Engineer: A tryptophan, following an arginine and a lysine in a helix, is the most distinctive residue of this site on Immunity protein 50 from Streptomyces.

The target sequence is MSWTALLDNPQVIDSIYRGSPPRLEGVNIHEVVLSREGPSLRVRFDLQEYPAQAPRKWQLQGFNTVQVQLHFGGLRSVEIDGFSVQPVGDIDISKDGMVEVVISSRETRIRAVADNVYVEKMNAYMDGP

The starting minibinder, 69 residues long, is GLEELLAIAEFLKARAEPDLKPVLQSFIDNLKQAIGADLTRGEAEMAHEVFKAFIDILIEFHLTEEDLQ

In silico complex, binder last:
């Protein structure tokens, strides 16, 4: 079962990746924001996989990287262990009544439990070289 | 509101690639359910953000200016 099926708005990913949902292993995590509003956890990261049938606008601009911001709302708990300036890691999303996310890298682990998750923002860009 | 988003979604579906129409219909069905629900102010604001995110992506990445005329 794909992590995208757990989203409130899976169509965001499905409209771009169609039947080939991207994996969340080895993603480049740019930002994790914990906010009292909601309360919420937001994670912004680059996907490892570019869609096989990218939107025409993306093809014309030569983009090669897709960035996603996930919003985990109704945050019930969060646990942060460690810190790293190299943010490559794995994002593991699951649901057993509640949504659970584990973000893990070599020296960092974040675990959160939330009511829901959805894609808040998605864009593409050119990452060099 | 949500009804404005529904109108936009129907407009976009009419102009979308055949492959994308089922995804758009699924989204429209979800919107209709949300419109028919008795949502609190907070629930309605959350729903609006969730649905708007997809519409923004559709407009930005799946349609040309010619499609939007």
């Amino acid at each position: 079962m794909s992590w995208t099926a757990l989203l409130d708005n899976p169509q965001v990913i499905d409209s771009i990746y169609r039947g080939s949902p991207p994996r969340l292993e080895g993603v480049n995590i740019h930002e994790v924001v914990l906010s009292r509003e909601g309360p919420s956890l937001r994670v912004r990261f680059d996907l490892q996989e570019y869609p096989a049938q990218a939107p025409r606008k993306w093809q014309l601009q030569g983009f090669n990287t897709v960035q996603v911001q996930l919003h985990f709302g109704g945050l019930r708990s969060v646990e942060i262990d460690g810190f790293s300036v190299q943010p490559v890691g794995d994002i593991d999303i699951s649901k057993d009544g509640m949504v659970e996310v584990v973000i893990s890298s070599r020296e960092t682990r974040i675990r959160a439990v939330a009511d829901n998750v959805y894609v808040e923002k998605m864009n593409a860009y050119m990452d060099g070289p | 509101g949500l009804e404005e988003l529904l109108a936009i979604a129907e407009f976009l579906k009419a102009r979308a690639e055949p492959d994308l129409k089922p995804v758009l219909q699924s989204f429209i069905d979800n919107l209709k359910q949300a419109i028919g629900a008795d949502l609190t102010r907070g629930e309605a604001e959350m729903a609006h953000e969730v649905f708007k995110a997809f519409i923004d992506i559709l407009i930005e990445f799946h349609l040309t200016e010619e499609d939007l005329q």

How should I read the effects of replacements in the binder?

Analyst: The structures are computed and so are the outcomes, so every binding effect is a prediction rather than a measurement.

Engineer: Take Ala53Gln, in the binder's third helix. Does that variant still hold onto the target as well as before?

Analyst: The start has no reliable pose, so Ala53's partners are unknown. No, it is predicted to hold on less well. The variant cannot be placed either, which leaves the drop unexplained.

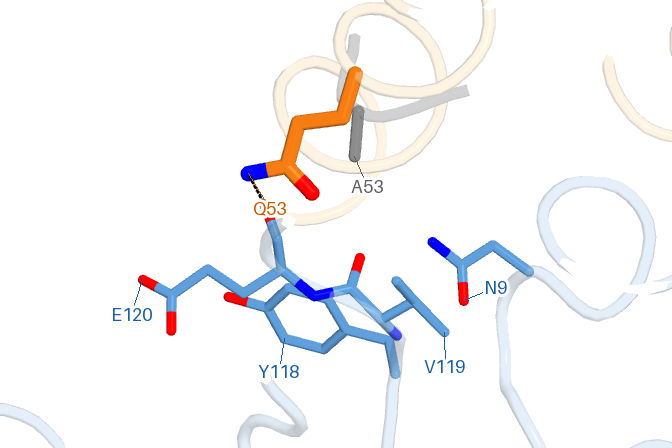
Ala53Gln near target Asn9, Tyr118, Val119 and Glu120, with the old side chain gray, the new one orange and target residues blue. Only one of the repeated predictions is pictured each time, with dashes for its possible hydrogen bonds; some don't hold up in repeat predictions, and the text doesn't count them.

Engineer: Does His62Asn, further along that helix, hold on more tightly?

Analyst: Seemingly not; its predicted grip stays similar. Neither side chain has dependable contacts, and the start remains the current lead.

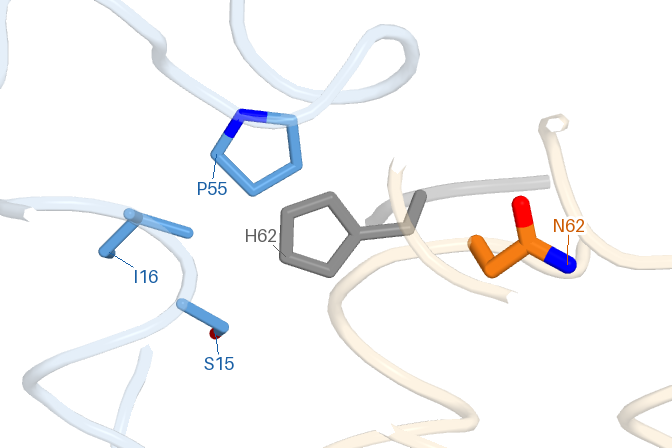
His62Asn beside target Ser15, Ile16 and Pro55.

Engineer: I need a binder at least as good as the current lead. Does Val50Met, also in helix 3, clear that bar?

Analyst: Yes, it is predicted to match it, though a tie is not carried forward. The longer, more flexible side chain leaves the pose unresolved.

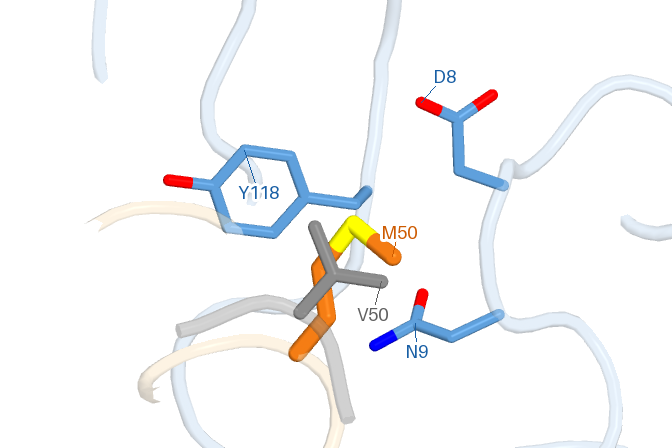
Val50Met with target Asp8, Asn9 and Tyr118.

Engineer: Is it correct to say that Ala53His outperforms the current lead?

Analyst: No, it underperforms in the prediction, again without a trustworthy pose. Since glutamine also loses here, I tentatively infer that position 53 dislikes large polar side chains.

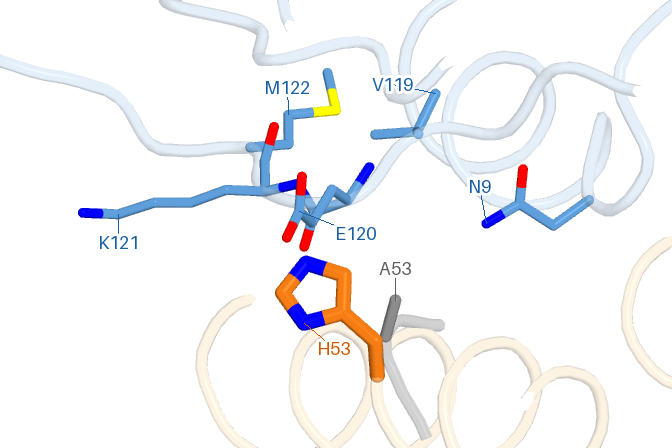
Ala53His among target Asn9, Val119, Glu120, Lys121 and Met122.

Engineer: Would Phe27Lys/Ile57Leu, in helices 2 and 3, be considered affinity-maturing?

Analyst: No, it erodes predicted affinity. One replacement trades an aromatic ring for a charge and the other moves a hydrophobic branch, but with the pose uncertain and both made together, neither can be blamed alone.

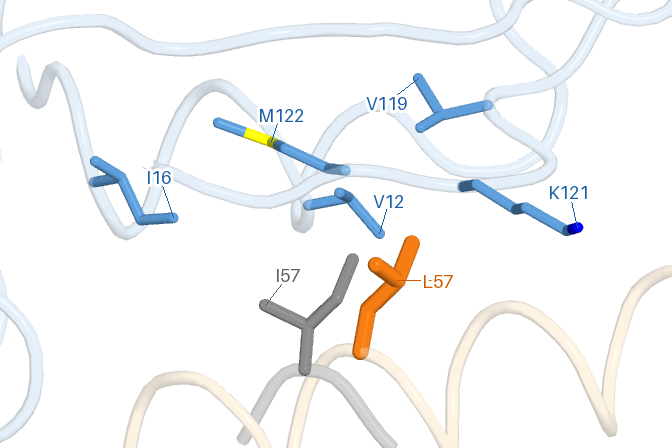
Ile57Leu near target Val12, Ile16, Val119, Lys121 and Met122.

Engineer: Met46, in helix 3, likewise has no assignable partners. Would you expect Met46Tyr to loosen the binder's hold?

Analyst: No, it tightens the modelled hold, and this variant becomes the current lead. The binder now takes a credible pose, with Tyr46 hydrogen-bonding to target Asp8 and Asn116 and resting against both and against target Tyr118. A rigid ring tipped with a hydroxyl probably suits this partly polar, partly aromatic patch, whereas methionine's side chain cannot donate a hydrogen bond.

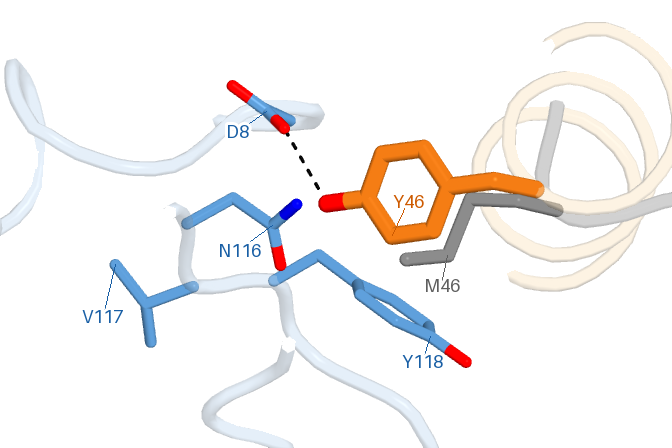
Met46Tyr with target Asp8, Asn116, Val117 and Tyr118.

Engineer: Binder Asp19, in helix 2, forms a salt bridge with target Arg18. Does Asp19Glu still hold on as well?

Analyst: No, it is expected to hold on less well. Glutamate only grazes that arginine. The charge is the same, so the extra methylene likely carries it out of position.

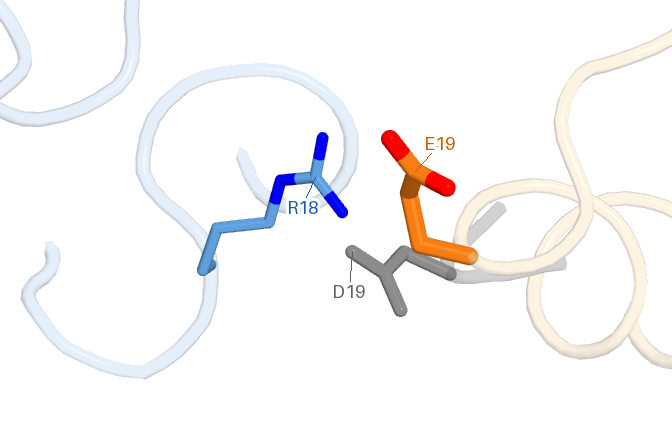
Asp19Glu beside target Arg18.

Engineer: In helix 2, Asn30 just brushes target Gln11, while the binder's Tyr46 bonds to target Asp8 and Asn116. Does Asn30His/Tyr46Leu hold on more tightly?

Analyst: Seemingly not; its computed grip loosens, and the pose becomes uncertain again. Leucine, like methionine, lacks the ring and hydroxyl, making position 46 my suspect, although the histidine could contribute.

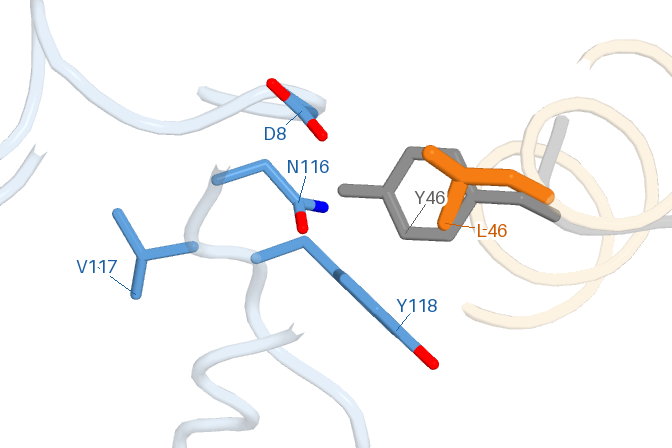
Tyr46Leu near target Asp8, Asn116, Val117 and Tyr118.

Engineer: Ser26, in binder helix 2, hydrogen-bonds to target Gln11. Does Ser26Asn clear the bar set by the current lead?

Analyst: No, the prediction falls short. Asparagine scarcely meets that glutamine, and the bond is gone. Serine's short reach may be what places a polar group at a useful distance.

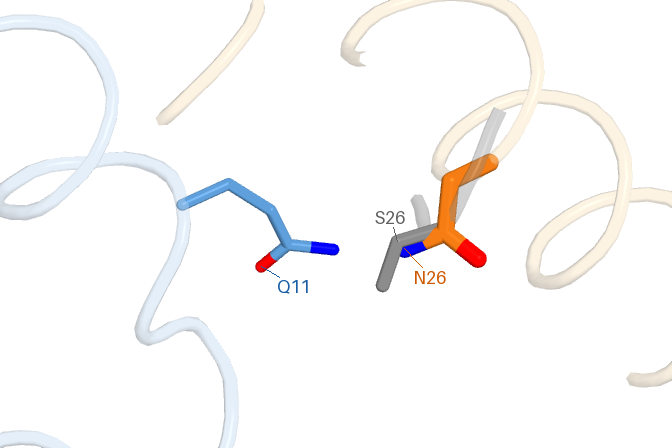
Ser26Asn beside target Gln11.

Engineer: In helix 3, Ile57 lies against target Val12 and Met122, and Glu60 makes a backbone hydrogen bond with target Lys57. Is it fair to say Ile57Val/Glu60Gln outperforms the current lead?

Analyst: No, predicted performance is on par, so neither is kept. Valine only skims target Val12, Ser15, Ile16 and Met122, while glutamine preserves the backbone bond. Binder Ser26 and Phe27 let go of target Gln11, but binder Glu49 gains contact with target Tyr118, perhaps compensating.

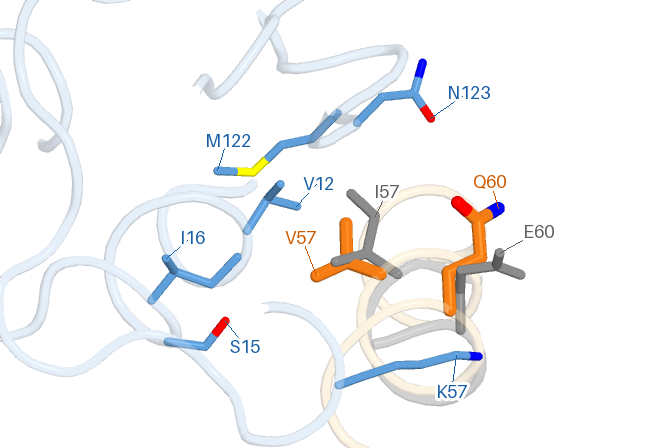
Ile57Val/Glu60Gln with target Val12, Ser15, Ile16, Lys57 and Met122.

Engineer: Ala53 now sits just within reach of target Asn9, Val119 and Glu120. Leu63, in the loop after helix 3, has a backbone hydrogen bond with target Lys57. Would Ala53Val/Leu63Phe count as affinity-maturing?

Analyst: Yes, predicted affinity rises by a large margin, and both replacements join the current lead. Val53 packs against target Glu120 and Phe63 keeps the backbone bond, though binder His62 loses a bond to the backbone of target Ser15. Compact valine may fill a space that suits glutamine and histidine poorly, but those were tried before Tyr46 was present, and nothing separates valine's share from phenylalanine's.

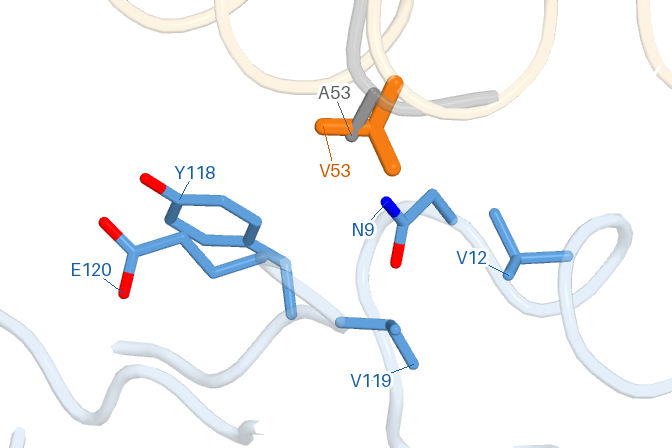
Ala53Val among target Asn9, Val12, Tyr118, Val119 and Glu120.

Engineer: Phe61, in helix 3, nestles against the target's Trp58, Pro55, Met122 and Asn123. Would you expect Phe61Asn to loosen the hold?

Analyst: No, the modelled hold is about unchanged, and phenylalanine stays. Asparagine still touches the tryptophan and hydrogen-bonds to it and to the backbone of target Met122, so polar bonds may substitute for ring packing. Elsewhere, binder Ile57 gains target Lys121, while helix 2 loses some packing against target Gln11 and Ser15.

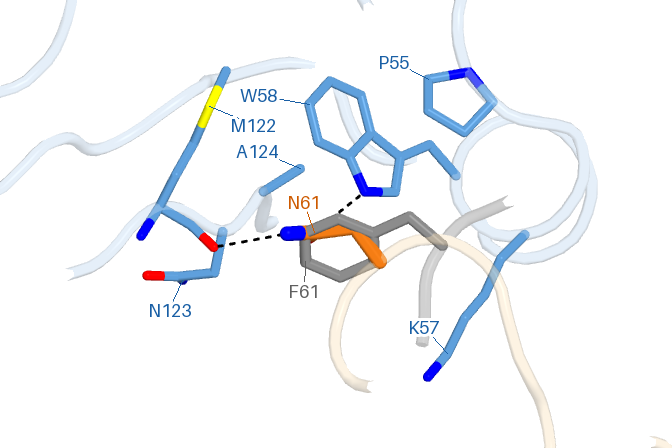
Phe61Asn near target Pro55, Trp58, Met122 and Asn123.

Engineer: Binder Ser26 still bonds to target Gln11. Does Ser26Gln hold on as well as before?

Analyst: No, it is predicted to hold on less well. Glutamine finds no lasting partner, and binder Leu20, Val23 and Phe27 lose packing around target Ser15 and Gln11, although binder Glu49 picks up target Tyr118. Both amides lose here, suggesting that size matters as well as polarity.

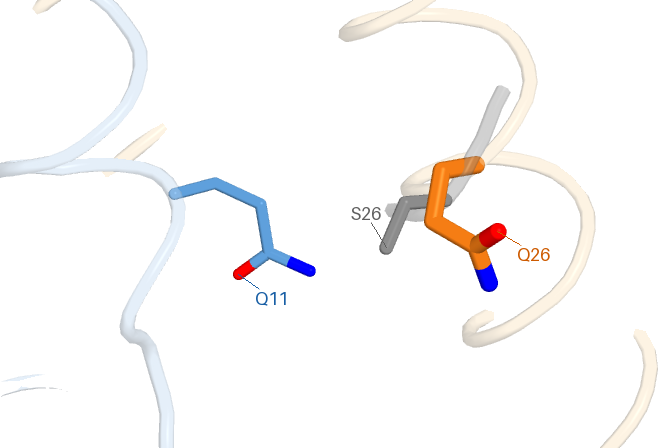
Ser26Gln beside target Gln11.

Engineer: His62, ending helix 3, hydrogen-bonds to target Ser15 and leans on it and on target Ile16 and Pro55. Does His62Ser hold on more tightly?

Analyst: Seemingly not; its predicted grip loosens. Serine makes only glancing contact with target Pro55 and Arg56, and binder Leu20, Ser26 and Phe61 lose contacts too. It is probably too short to span the gap histidine fills. Asparagine was neutral here, but in a design with no settled pose.

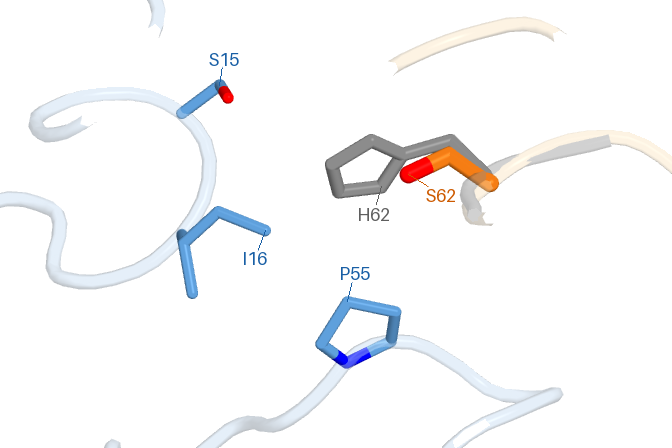
His62Ser with target Ser15, Ile16 and Pro55.

Engineer: Phe54, in helix 3, covers target Gln11, Val12 and Ser15. Does Phe54Thr at least match the current lead?

Analyst: Yes, it is predicted to surpass it, and takes its place. Threonine hydrogen-bonds to target Asn9 and fits against it and target Val12. Binder Phe61 trades target Pro55 for Ile16, binder Val50 loses a backbone bond with target Asn9, and binder Ile57 leaves target Met122. Threonine plausibly wins by offering a hydroxyl to the amide and a methyl to the valine.

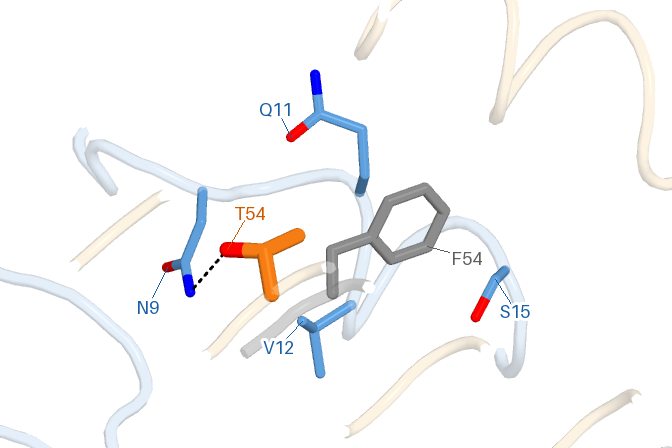
Phe54Thr among target Asn9, Gln11, Val12 and Ser15.

Engineer: In helix 2, Phe27 rests on target Gln11, and Gln33 has no consistent target partner. Is it correct that Phe27Val/Gln33Glu outperforms the current lead?

Analyst: No, computed performance is on par, and the pair is set aside. Valine still reaches target Gln11, glutamate remains unengaged, and binder Ile57 regains target Met122. An aromatic ring seems unnecessary at position 27.

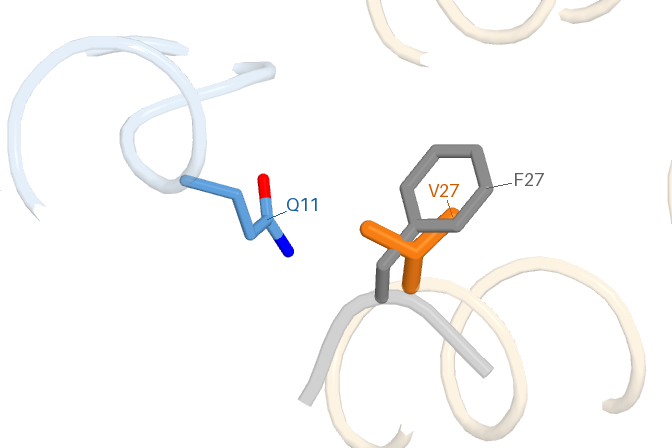
Phe27Val beside target Gln11.

Engineer: Binder Glu60 still has its backbone bond with target Lys57. Would Glu60Asp be affinity-maturing?

Analyst: No, predicted affinity stays flat, so glutamate remains. The bond persists, and binder Leu58 gains contact with target Gln11. Glutamine preserved that bond too, suggesting that it depends little on the side chain.

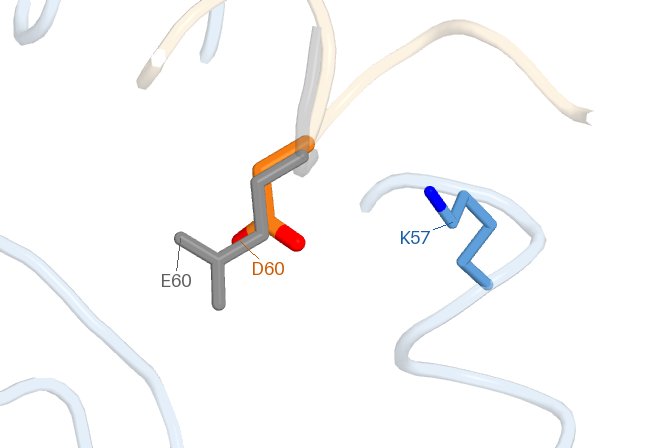
Glu60Asp beside target Lys57.

Engineer: Which design ranks best overall?

Analyst: The one carrying Met46Tyr/Ala53Val/Phe54Thr/Leu63Phe, which is predicted to bind far better than the start and has a confidently modelled interface.

Its sequence is GLEELLAIAEFLKARAEPDLKPVLQSFIDNLKQAIGADLTRGEAEYAHEVFKVTIDILIEFHFTEEDLQ

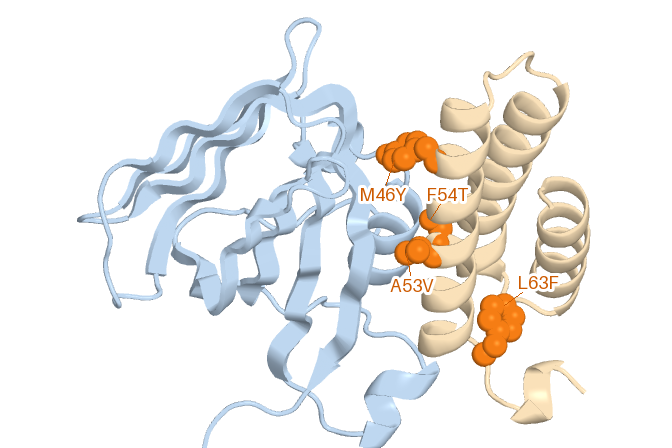
The whole final complex, with the target pale blue, the binder pale orange and side chains that differ from the start as orange spheres.

Engineer: What does this target want from a binder?

Analyst: The predictions favor an interface carried mainly by helix 3. They support tyrosine at 46 for target Asp8, Asn116 and Tyr118, and threonine at 54 for target Asn9 and Val12. Valine at 53 and phenylalanine at 63 are favored as a pair. Binder Val50 and Ile57 add hydrophobic packing, histidine at 62 spans target Ser15 and Pro55, and position 61 can meet target Trp58 with either phenylalanine or asparagine.

On helix 2, they favor a small serine at 26 for target Gln11 and aspartate over glutamate at 19, although that salt bridge is not among the final contacts. Binder Leu20, Val23 and Phe27 lie along target Gln11 and Ser15, while the binder's loop residues Glu17 and Asp67 pair with target Arg56. Positions 27, 33 and 60 appear to allow some variation.

The predictions argue against large polar residues at 53, amides at 26 and serine at 62, and against the combinations Phe27Lys/Ile57Leu and Asn30His/Tyr46Leu. At this target's polar contacts, a side chain's reach seems to matter as much as its chemistry.